# Nanobody mutations against bacterial methylglyoxal synthase

The target was bacterial methylglyoxal synthase, an enzyme that converts dihydroxyacetone phosphate to methylglyoxal. The site lay where its first strand, a helix with its following loop, and its C-terminal helix come together.

Target sequence: MIALIAHDKKKLDLALFVQKHADFFRLVPCVATYSTGQILRDKVGIQVEQVAHGPDGGDLIIGGRIAMGQVQAVIFFRDPLTAQPHEPDVSALLRVCDVHNIPLATNLGTAEAIVDWMKEQLGQE

Starting nanobody: QVQLVESGGGVVQTGDSLMLSCTVSGHTSDIYALGWFRQTPRKQREFVAAILGRIDKTIYGNSVKGRFTVSRDNAKNMVYLRMNSLKPEDTAVYFCAVMVPFKLPVKDPDNYDYWGQGTQVTVSS

Folding the sequences together gives this model.
Amino acid sequence: MIALIAHDKKKLDLALFVQKHADFFRLVPCVATYSTGQILRDKVGIQVEQVAHGPDGGDLIIGGRIAMGQVQAVIFFRDPLTAQPHEPDVSALLRVCDVHNIPLATNLGTAEAIVDWMKEQLGQE
Amino acid sequence: QVQLVESGGGVVQTGDSLMLSCTVSGHTSDIYALGWFRQTPRKQREFVAAILGRIDKTIYGNSVKGRFTVSRDNAKNMVYLRMNSLKPEDTAVYFCAVMVPFKLPVKDPDNYDYWGQGTQVTVSS
């Protein structure tokens, strides 16, 4: 599955990105933190599994899925300028991506590159 | 457990059409993709076609695109490969396979978890 996560100030940016690539995101299983998933369902109309809110352990749930080998890529639009109440959970998620060699995008430029790579892996031209 | 049985192989002439069938039985609810591969004595298994279970998206190998059609009948748990305009180069053992958890790349045979026994297709000059 593909994990889709955004901090509050980045949720619109993520929704616009997913909408730009909506044909791709309809082909693959997606998982998101609760509020992020709700925006993606409502604004973009993709199917997405929603887990808990990020501050309520949603990032840790996604981290667990990564550790179990269930996640092929993570797109996580972070707000680097605002302290987060769950910073340890965010750091743990980033670390788990590194440990399991999971492609991770924390910004739009990297997310575009990862989506292009995933389209090629699906056998789409 | 998923069990796959191919049928419909045989000997045909150049330019003929042939349809292969694959019966899929067992625990089928978690299948992400159903694929067809082929193998000749001198080569690795070559990707032929797949159908992605979420929205019935079809994907074809370059050598068969425009000539072959993959389809399925969910009520009968059957997957079909219609092969038109057959050439001697299409001579191979054809395998049906299923991908249970979502994996990339879709064209990689190592990402398919269950395989049929294979059926021989021979195209005479």

Residues are numbered sequentially along each chain, without an antibody numbering scheme. All structures and binding effects were computed, not measured, and may be mistaken. Each step applied mutations to the baseline, the best design up to that point. Mutated positions always belong to the nanobody.

## The C-terminal helix and the Pro29 loop

Step 1 introduced L104R and K107D in CDR3. Leu104 had rested against the target's Met118, Gln121 and Leu122, while Lys107 only grazed its Gly123. Against the baseline, the pair likely lost on binding. The variant could not be placed reliably on the target. A charged arginine may have suited the largely nonpolar helix face poorly, although the charge reversal at 107 could also have mattered.

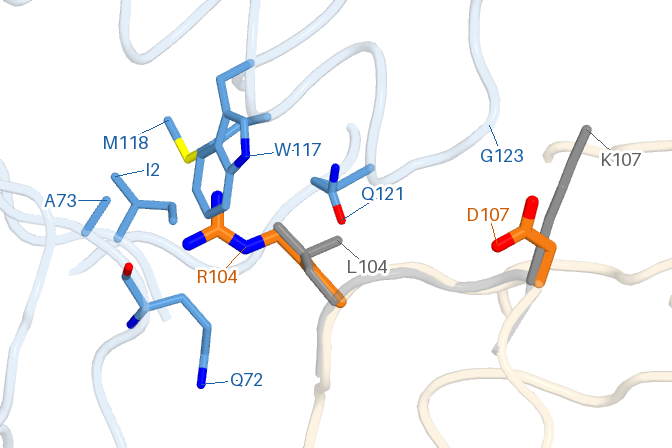
L104R and K107D overlaid on the baseline pose near target Trp117, Met118, Gln121 and Gly123, with old side chains gray, new ones orange and target residues blue. Dashes in these pictures mark polar contacts in a single prediction; some don't hold up in repeat predictions, and the text doesn't count them.

Step 2 paired L104M with P105Y. Next to Leu104 and its helix contacts, Pro105 had leaned on the target's Gln121. The variant showed poorer predicted binding, with no dependable pose. Methionine is hydrophobic but more flexible than leucine, and tyrosine adds a bulky ring, so either might have disturbed the fit of the loop.

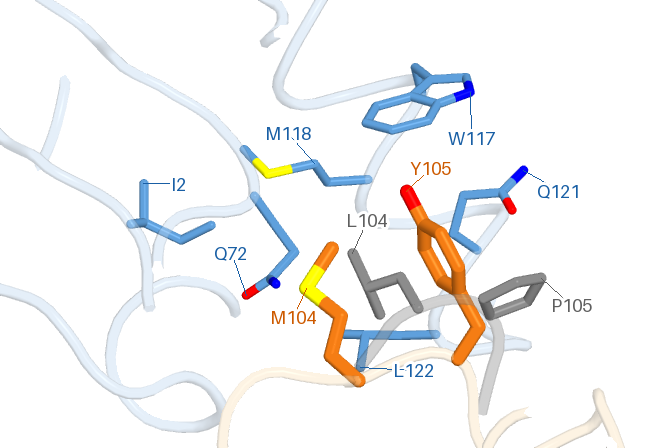
L104M and P105Y overlaid on the baseline pose beside target Met118, Gln121 and Leu122.

Step 3 tested Y32K in CDR1 and R54Q in CDR2. Tyr32 had hydrogen-bonded to the backbone of target Leu27, Arg54 had done so with target Gln47, and both had touched Pro29. Predicted target engagement fell relative to the baseline. The binding geometry became uncertain, plausibly because lysine lacks the tyrosine's ring and hydroxyl and glutamine lacks the arginine's reach.

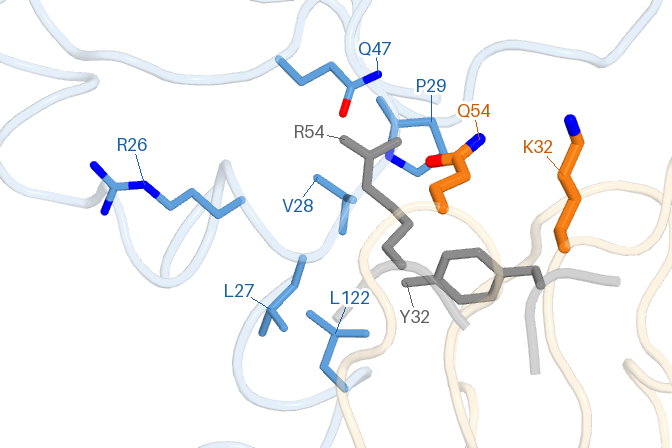
Y32K and R54Q near target Leu27, Val28, Pro29 and Gln47.

Step 4 combined L104S and K107L, replacing the leucine on the target's C-terminal helix and the lysine that brushed Gly123. Against the baseline, these mutations probably lost on binding. No trustworthy complex emerged. Small, polar serine would cover little of the target's Met118 and Leu122, and a leucine at the edge of the site may have been no substitute.

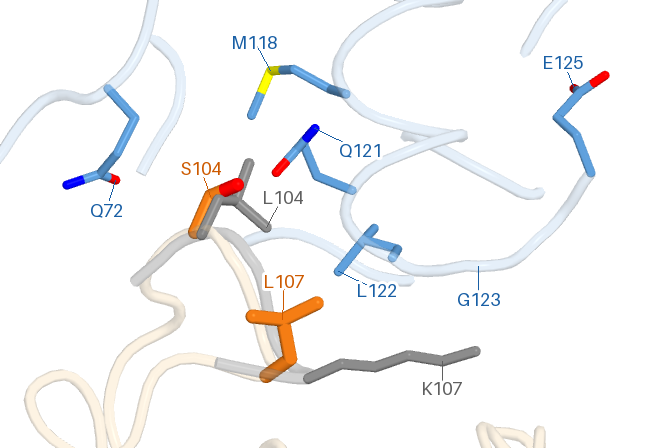
L104S and K107L with target Met118, Gln121, Leu122 and Gly123.

Step 5 made L104F and K107T, where leucine had met target Met118, Gln121 and Leu122 and lysine had skimmed Gly123. This variant showed weaker computed binding, and its placement was unresolved. Phenylalanine kept the nonpolar character, which suggested that shape mattered at 104, though the threonine could not be ruled out.

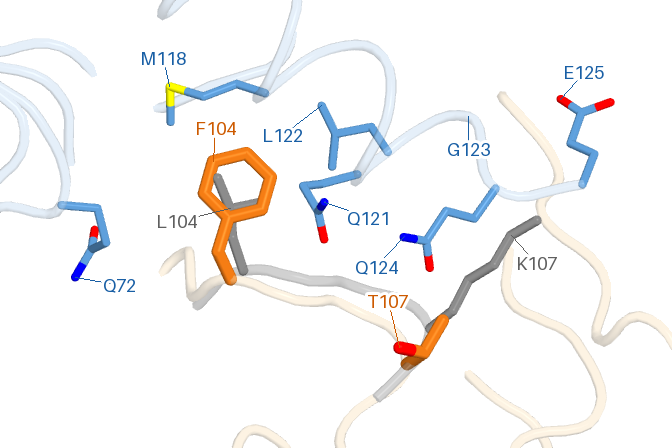
L104F and K107T alongside target Gln72, Met118, Leu122 and Gly123.

## CDR2 around the target's Leu27

Step 6 introduced K57Y and P105R. Lys57 had lain against target Leu27, and Pro105 against target Gln121. Predicted engagement improved greatly, and this variant became the baseline.

Tyr57 and Arg105 kept the same partners, while the interface shifted around them. The nanobody's Ile59 reached target Leu122, and its Leu104 gained Phe24 and Trp117 while leaving Leu122. Tyr32 lost its contact with target Pro29, and Val106 lost a backbone hydrogen bond to target Gln121. A ring may have covered Leu27 better than lysine did, and removing proline may have let CDR3 settle differently, but neither mutation was tested alone.

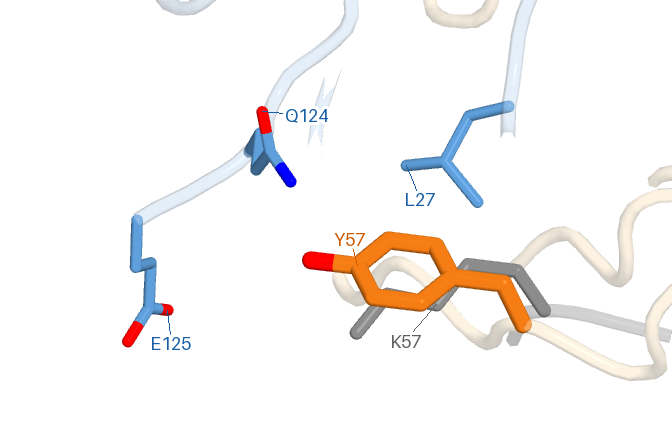
K57Y beside target Leu27, Gln124 and Glu125.

Step 7 tried Y57H with K107R. Tyr57 had sat on target Leu27, and Lys107 had still hardly reached Gly123. Against the new baseline, the pair likely lost on binding. His57 stayed on Leu27, Arg107 made firmer contact with Gly123, and Tyr32 regained Pro29, but Ile59 came off the target's Leu122. That hydrophobic contact may have been worth more than the gains.

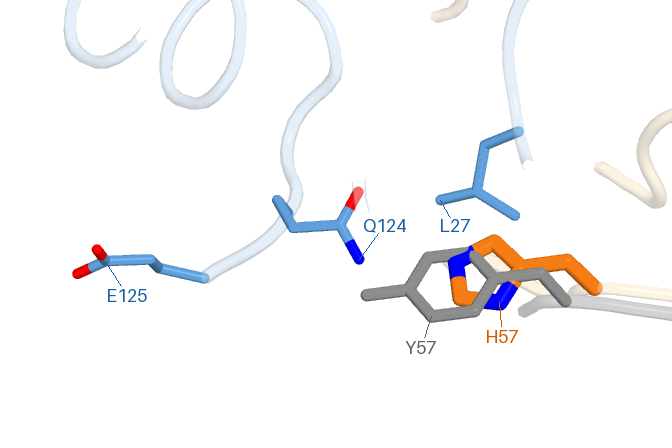
Y57H next to target Leu27, Gln124 and Glu125.

Step 8 combined Y57H with L104I. Tyr57 had covered target Leu27, and Leu104 had nestled among target Phe24, Trp117, Met118 and Gln121. The variant showed much poorer predicted binding and could not be positioned with confidence. Both changes were chemically modest, and no reliable contacts were available to explain so large a drop.

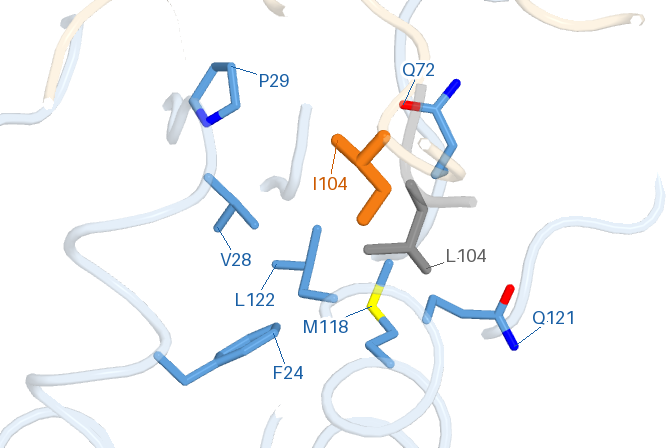
L104I among target Phe24, Gln72, Met118, Gln121 and Leu122.

Step 9 made L52F and I59Y in CDR2. Leu52 had touched target Leu27, and Ile59 had touched target Leu122. Modelled engagement was sharply reduced relative to the baseline, and no credible pose was found. Replacing compact aliphatic side chains with rings may have crowded the space beside these target leucines.

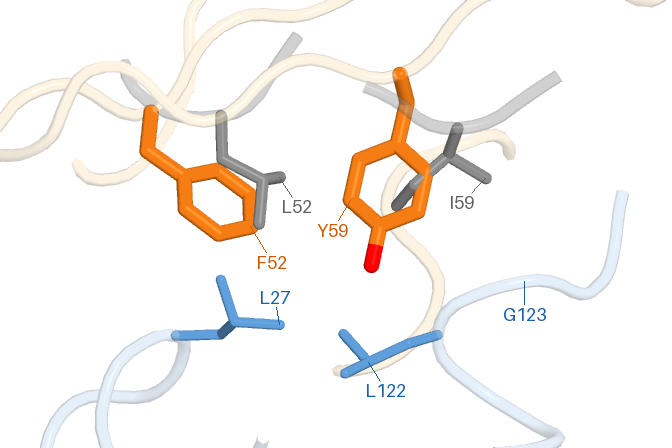
L52F and I59Y facing target Leu27, Leu122 and Gly123.

Step 10 paired L52F with K107V, altering the leucine against target Leu27 and the lysine at the fringe of Gly123. Against the baseline, this pair likely lost by a wide margin. The pose was again unreliable. Sharing L52F with the previous step made the phenylalanine a reasonable suspect, although it was never isolated.

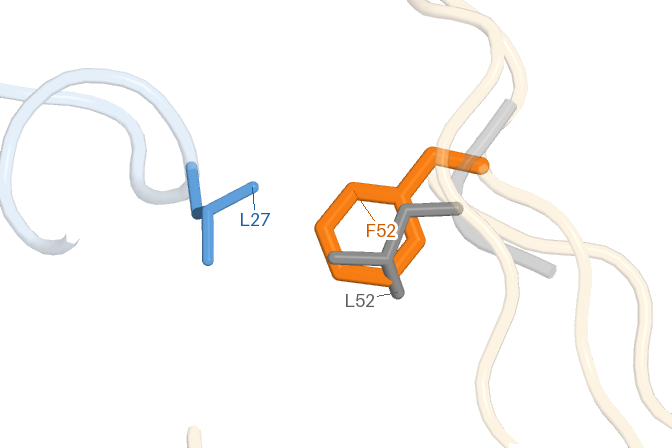
L52F beside target Leu27.

## The patch around the target's Val28 and Gln72

Step 11 introduced I55E and F102Y. Ile55 had rested on target Leu27, while Phe102 in CDR3 had lain against target Met1, Val28, Pro29 and Gln72. The variant showed better predicted binding and replaced the baseline.

Glu55 kept the Leu27 contact and also reached the target's Arg26, forming a salt bridge. Tyr102 held Val28, Pro29 and Gln72 and touched Ile2 in place of Met1. The nanobody's Arg54 gained contacts along target Leu27, Val28 and Pro29, while its Leu104 lost Phe24. Charge pairing with Arg26 was a plausible benefit, as was a ring with a polar tip at a partly polar patch, but their shares could not be separated.

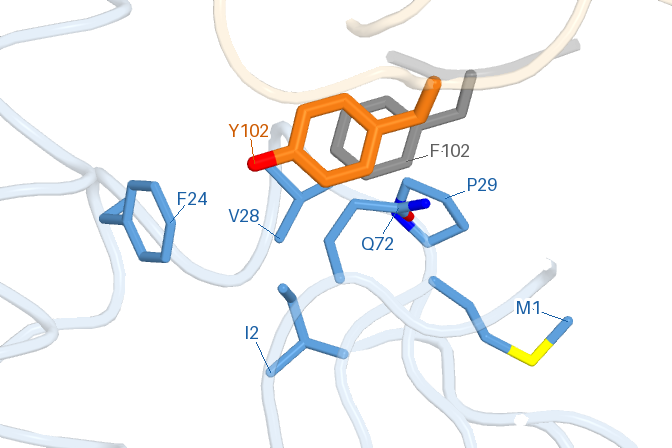
F102Y with target Met1, Ile2, Val28, Pro29 and Gln72.

Step 12 tested D56S and Y102L. Asp56 had made no lasting contact with the target, whereas Tyr102 had spanned its Ile2, Val28, Pro29 and Gln72. Predicted engagement dropped steeply relative to the baseline.

Ser56 likewise stayed clear of the target. Leu102 kept Val28, Pro29 and Gln72 and hydrogen-bonded to Gln72 through its backbone, but no longer reached Ile2. Elsewhere, Tyr57 lost a hydrogen bond to the backbone of target Leu122, and Ile59 lost its hold on that residue. The shorter side chain probably filled the patch less well, though an indirect effect of D56S on CDR2 remained possible.

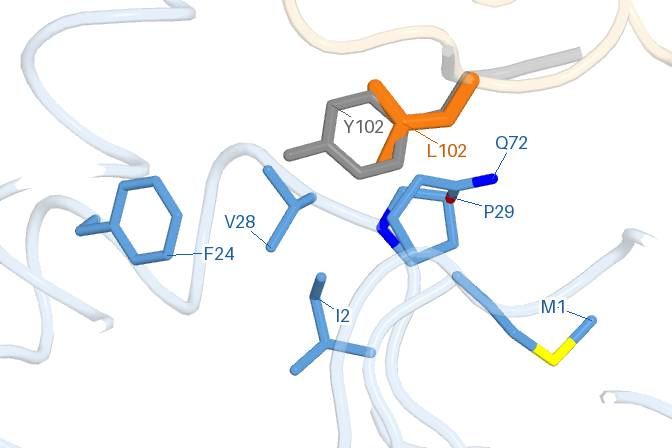
Y102L near target Ile2, Val28, Pro29 and Gln72.

Step 13 combined Y57R and Y102I. Tyr57 had by then touched target Leu27 and Gln124 and bonded to the Leu122 backbone, and Tyr102 had occupied the patch between Ile2 and Pro29. Against the baseline, the pair likely lost heavily on binding. No convincing arrangement was obtained. Both rings were removed at once, and neither flexible arginine nor short isoleucine would be expected to offer the same flat surface.

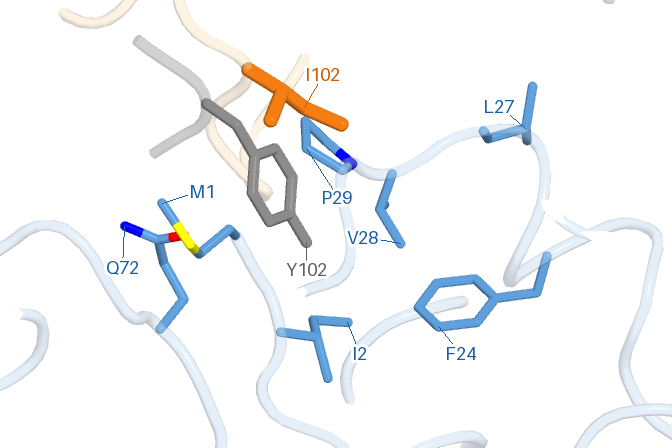
Y102I by target Ile2, Val28, Pro29 and Gln72.

## The target's backbone at Leu27, Val28 and Leu122

Step 14 made L52K and R54K. Leu52 had only lightly touched target Leu27 and Leu122. Arg54 had run along target Leu27, Val28 and Pro29 and hydrogen-bonded to the Val28 backbone. The variant showed far weaker predicted binding, with an undetermined pose. Lysine preserved the charge at 54 but not the flat, multi-donor guanidinium group, and at 52 it put a charge near nonpolar side chains. Either could have been costly.

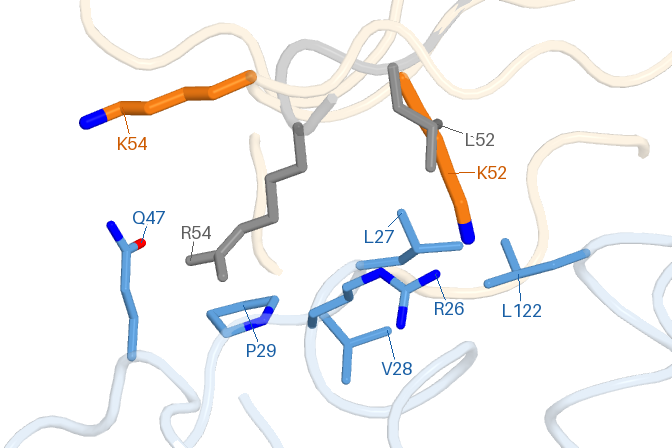
L52K and R54K overlaid on the baseline pose near target Leu27, Val28, Pro29 and Leu122.

Step 15 paired Y32K with R54K. Tyr32 and Arg54 had hydrogen-bonded to the target backbone at Leu27 and Val28, respectively, and both had touched Pro29. Computed engagement was greatly reduced, and the model could not settle on a pose. Backbone hydrogen bonds need accurate geometry, which the lysines may have failed to supply. They also added positive charge overall near the target's Arg26.

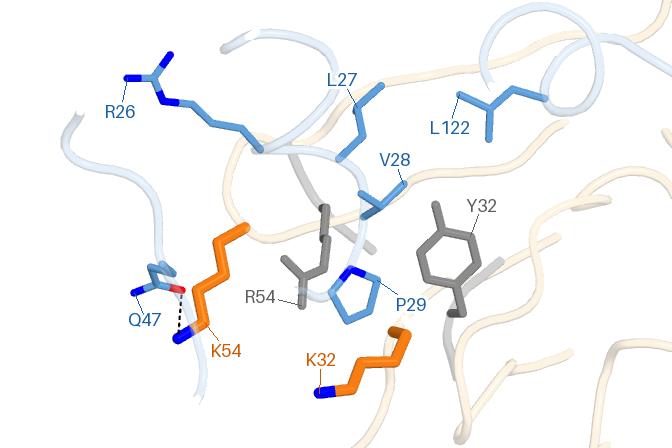
Y32K and R54K along target Arg26, Leu27, Val28 and Pro29.

Step 16 introduced L52I and Y102S. Leu52 had been at the margin of target Leu27 and Leu122, while Tyr102 had covered target Ile2, Val28, Pro29 and Gln72. Against the baseline, the variant likely bound much less well. Its position on the target was doubtful. Serine would leave most of the tyrosine's space empty, consistent with the other non-aromatic replacements at 102, although L52I may have contributed.

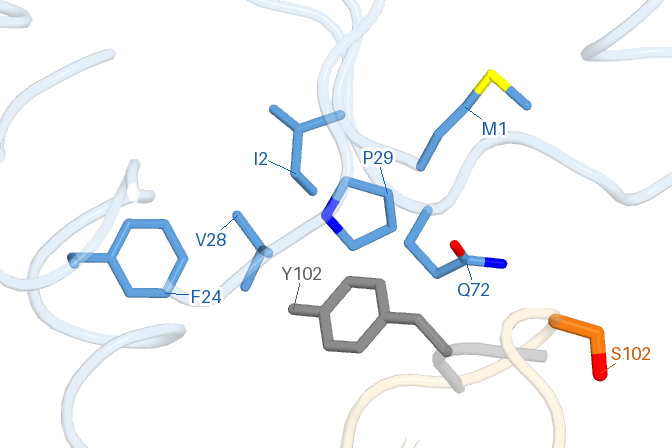
Y102S overlaid on the baseline pose amid target Ile2, Val28, Pro29 and Gln72.

Step 17 tested R54P and V106L. Arg54 had followed the target from Leu27 to Pro29, bonding to the Val28 backbone, and Val106 had rested on target Leu122. This variant showed a large loss in predicted binding and gave no reliable complex. Proline cannot donate a hydrogen bond and may have bent CDR2, while the larger residue at 106 might have crowded the helix.

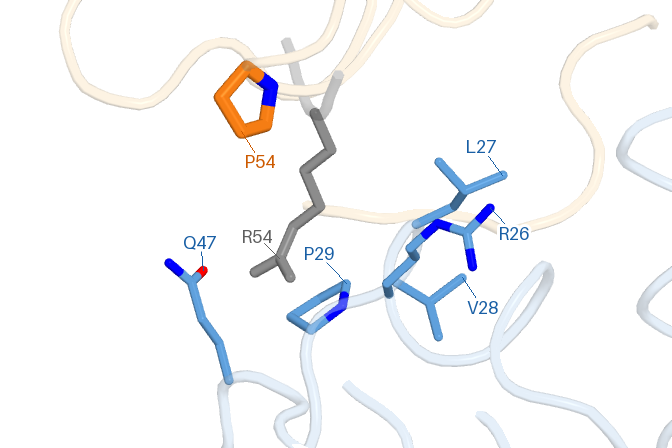
R54P near target Leu27, Val28, Pro29 and Gln47.

Step 18 applied Y57H and L104I to the current baseline. Tyr57 had contacted target Leu27 and Gln124 and bonded to the Leu122 backbone. Leu104 had sat against target Gln72, Trp117, Met118 and Gln121. Predicted engagement improved relative to the baseline, and both mutations were kept.

His57 retained Leu27 and the backbone hydrogen bond but gave up Gln124. Ile104 kept all of the leucine's partners, and Arg105 came away from target Gln121. These contacts did not explain the gain. The same pair had fared far worse in step 8, before I55E and F102Y were present, so its effect apparently depended on the rest of the interface.

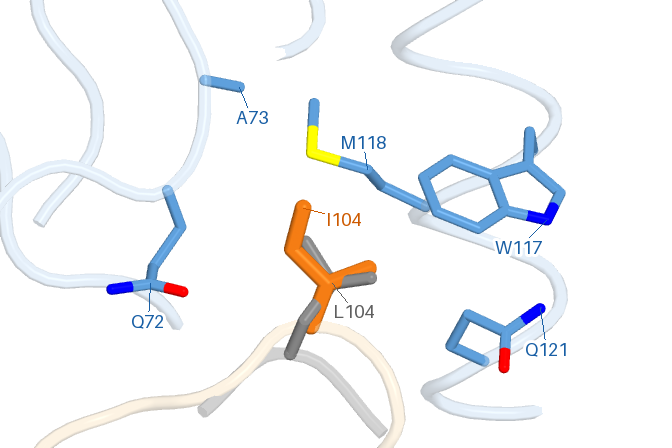
L104I against target Gln72, Trp117, Met118 and Gln121.

## The whole interface

The design from step 18 was the best overall, with far better predicted binding than the start and a confidently modelled interface. It carried I55E, K57H, F102Y, L104I and P105R.

Final nanobody: QVQLVESGGGVVQTGDSLMLSCTVSGHTSDIYALGWFRQTPRKQREFVAAILGREDHTIYGNSVKGRFTVSRDNAKNMVYLRMNSLKPEDTAVYFCAVMVPYKIRVKDPDNYDYWGQGTQVTVSS

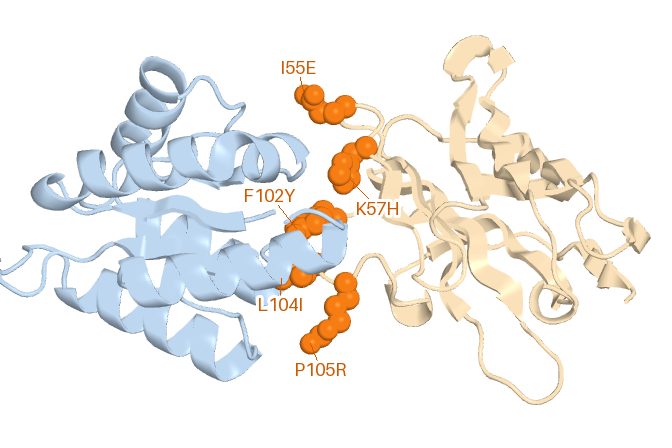
The final complex, with the target pale blue, the nanobody pale orange and side chains that differ from the start shown as orange spheres.

On the target's Leu27–Pro29 stretch, the predictions favored keeping the nanobody's Tyr32 and Arg54, which hydrogen-bonded to the backbone of Leu27 and Val28. They favored a ring at 57, tyrosine or histidine depending on context, lying on Leu27 and bonding to the Leu122 backbone. Glutamate suited position 55, although the final model showed only its Leu27 contact, without the Arg26 salt bridge.

The target's Ile2, Val28, Pro29 and Gln72 patch appeared to want an aromatic residue at 102, with tyrosine in the best design. Along the C-terminal helix, the predictions favored leucine or, in the right context, isoleucine at 104 against Trp117, Met118 and Gln121. Ile59 and Val106 supplied compact nonpolar contacts to Leu122, and Arg105 ended against Trp117.

The predictions disfavored variants that replaced Tyr32 or Arg54, removed the ring at 102, put a ring at 52 or 59, or placed arginine, serine, methionine or phenylalanine at 104. No variant altering Leu52 or Lys107 came out ahead. Because every mutation was made as part of a pair, these preferences remained inferences about individual positions.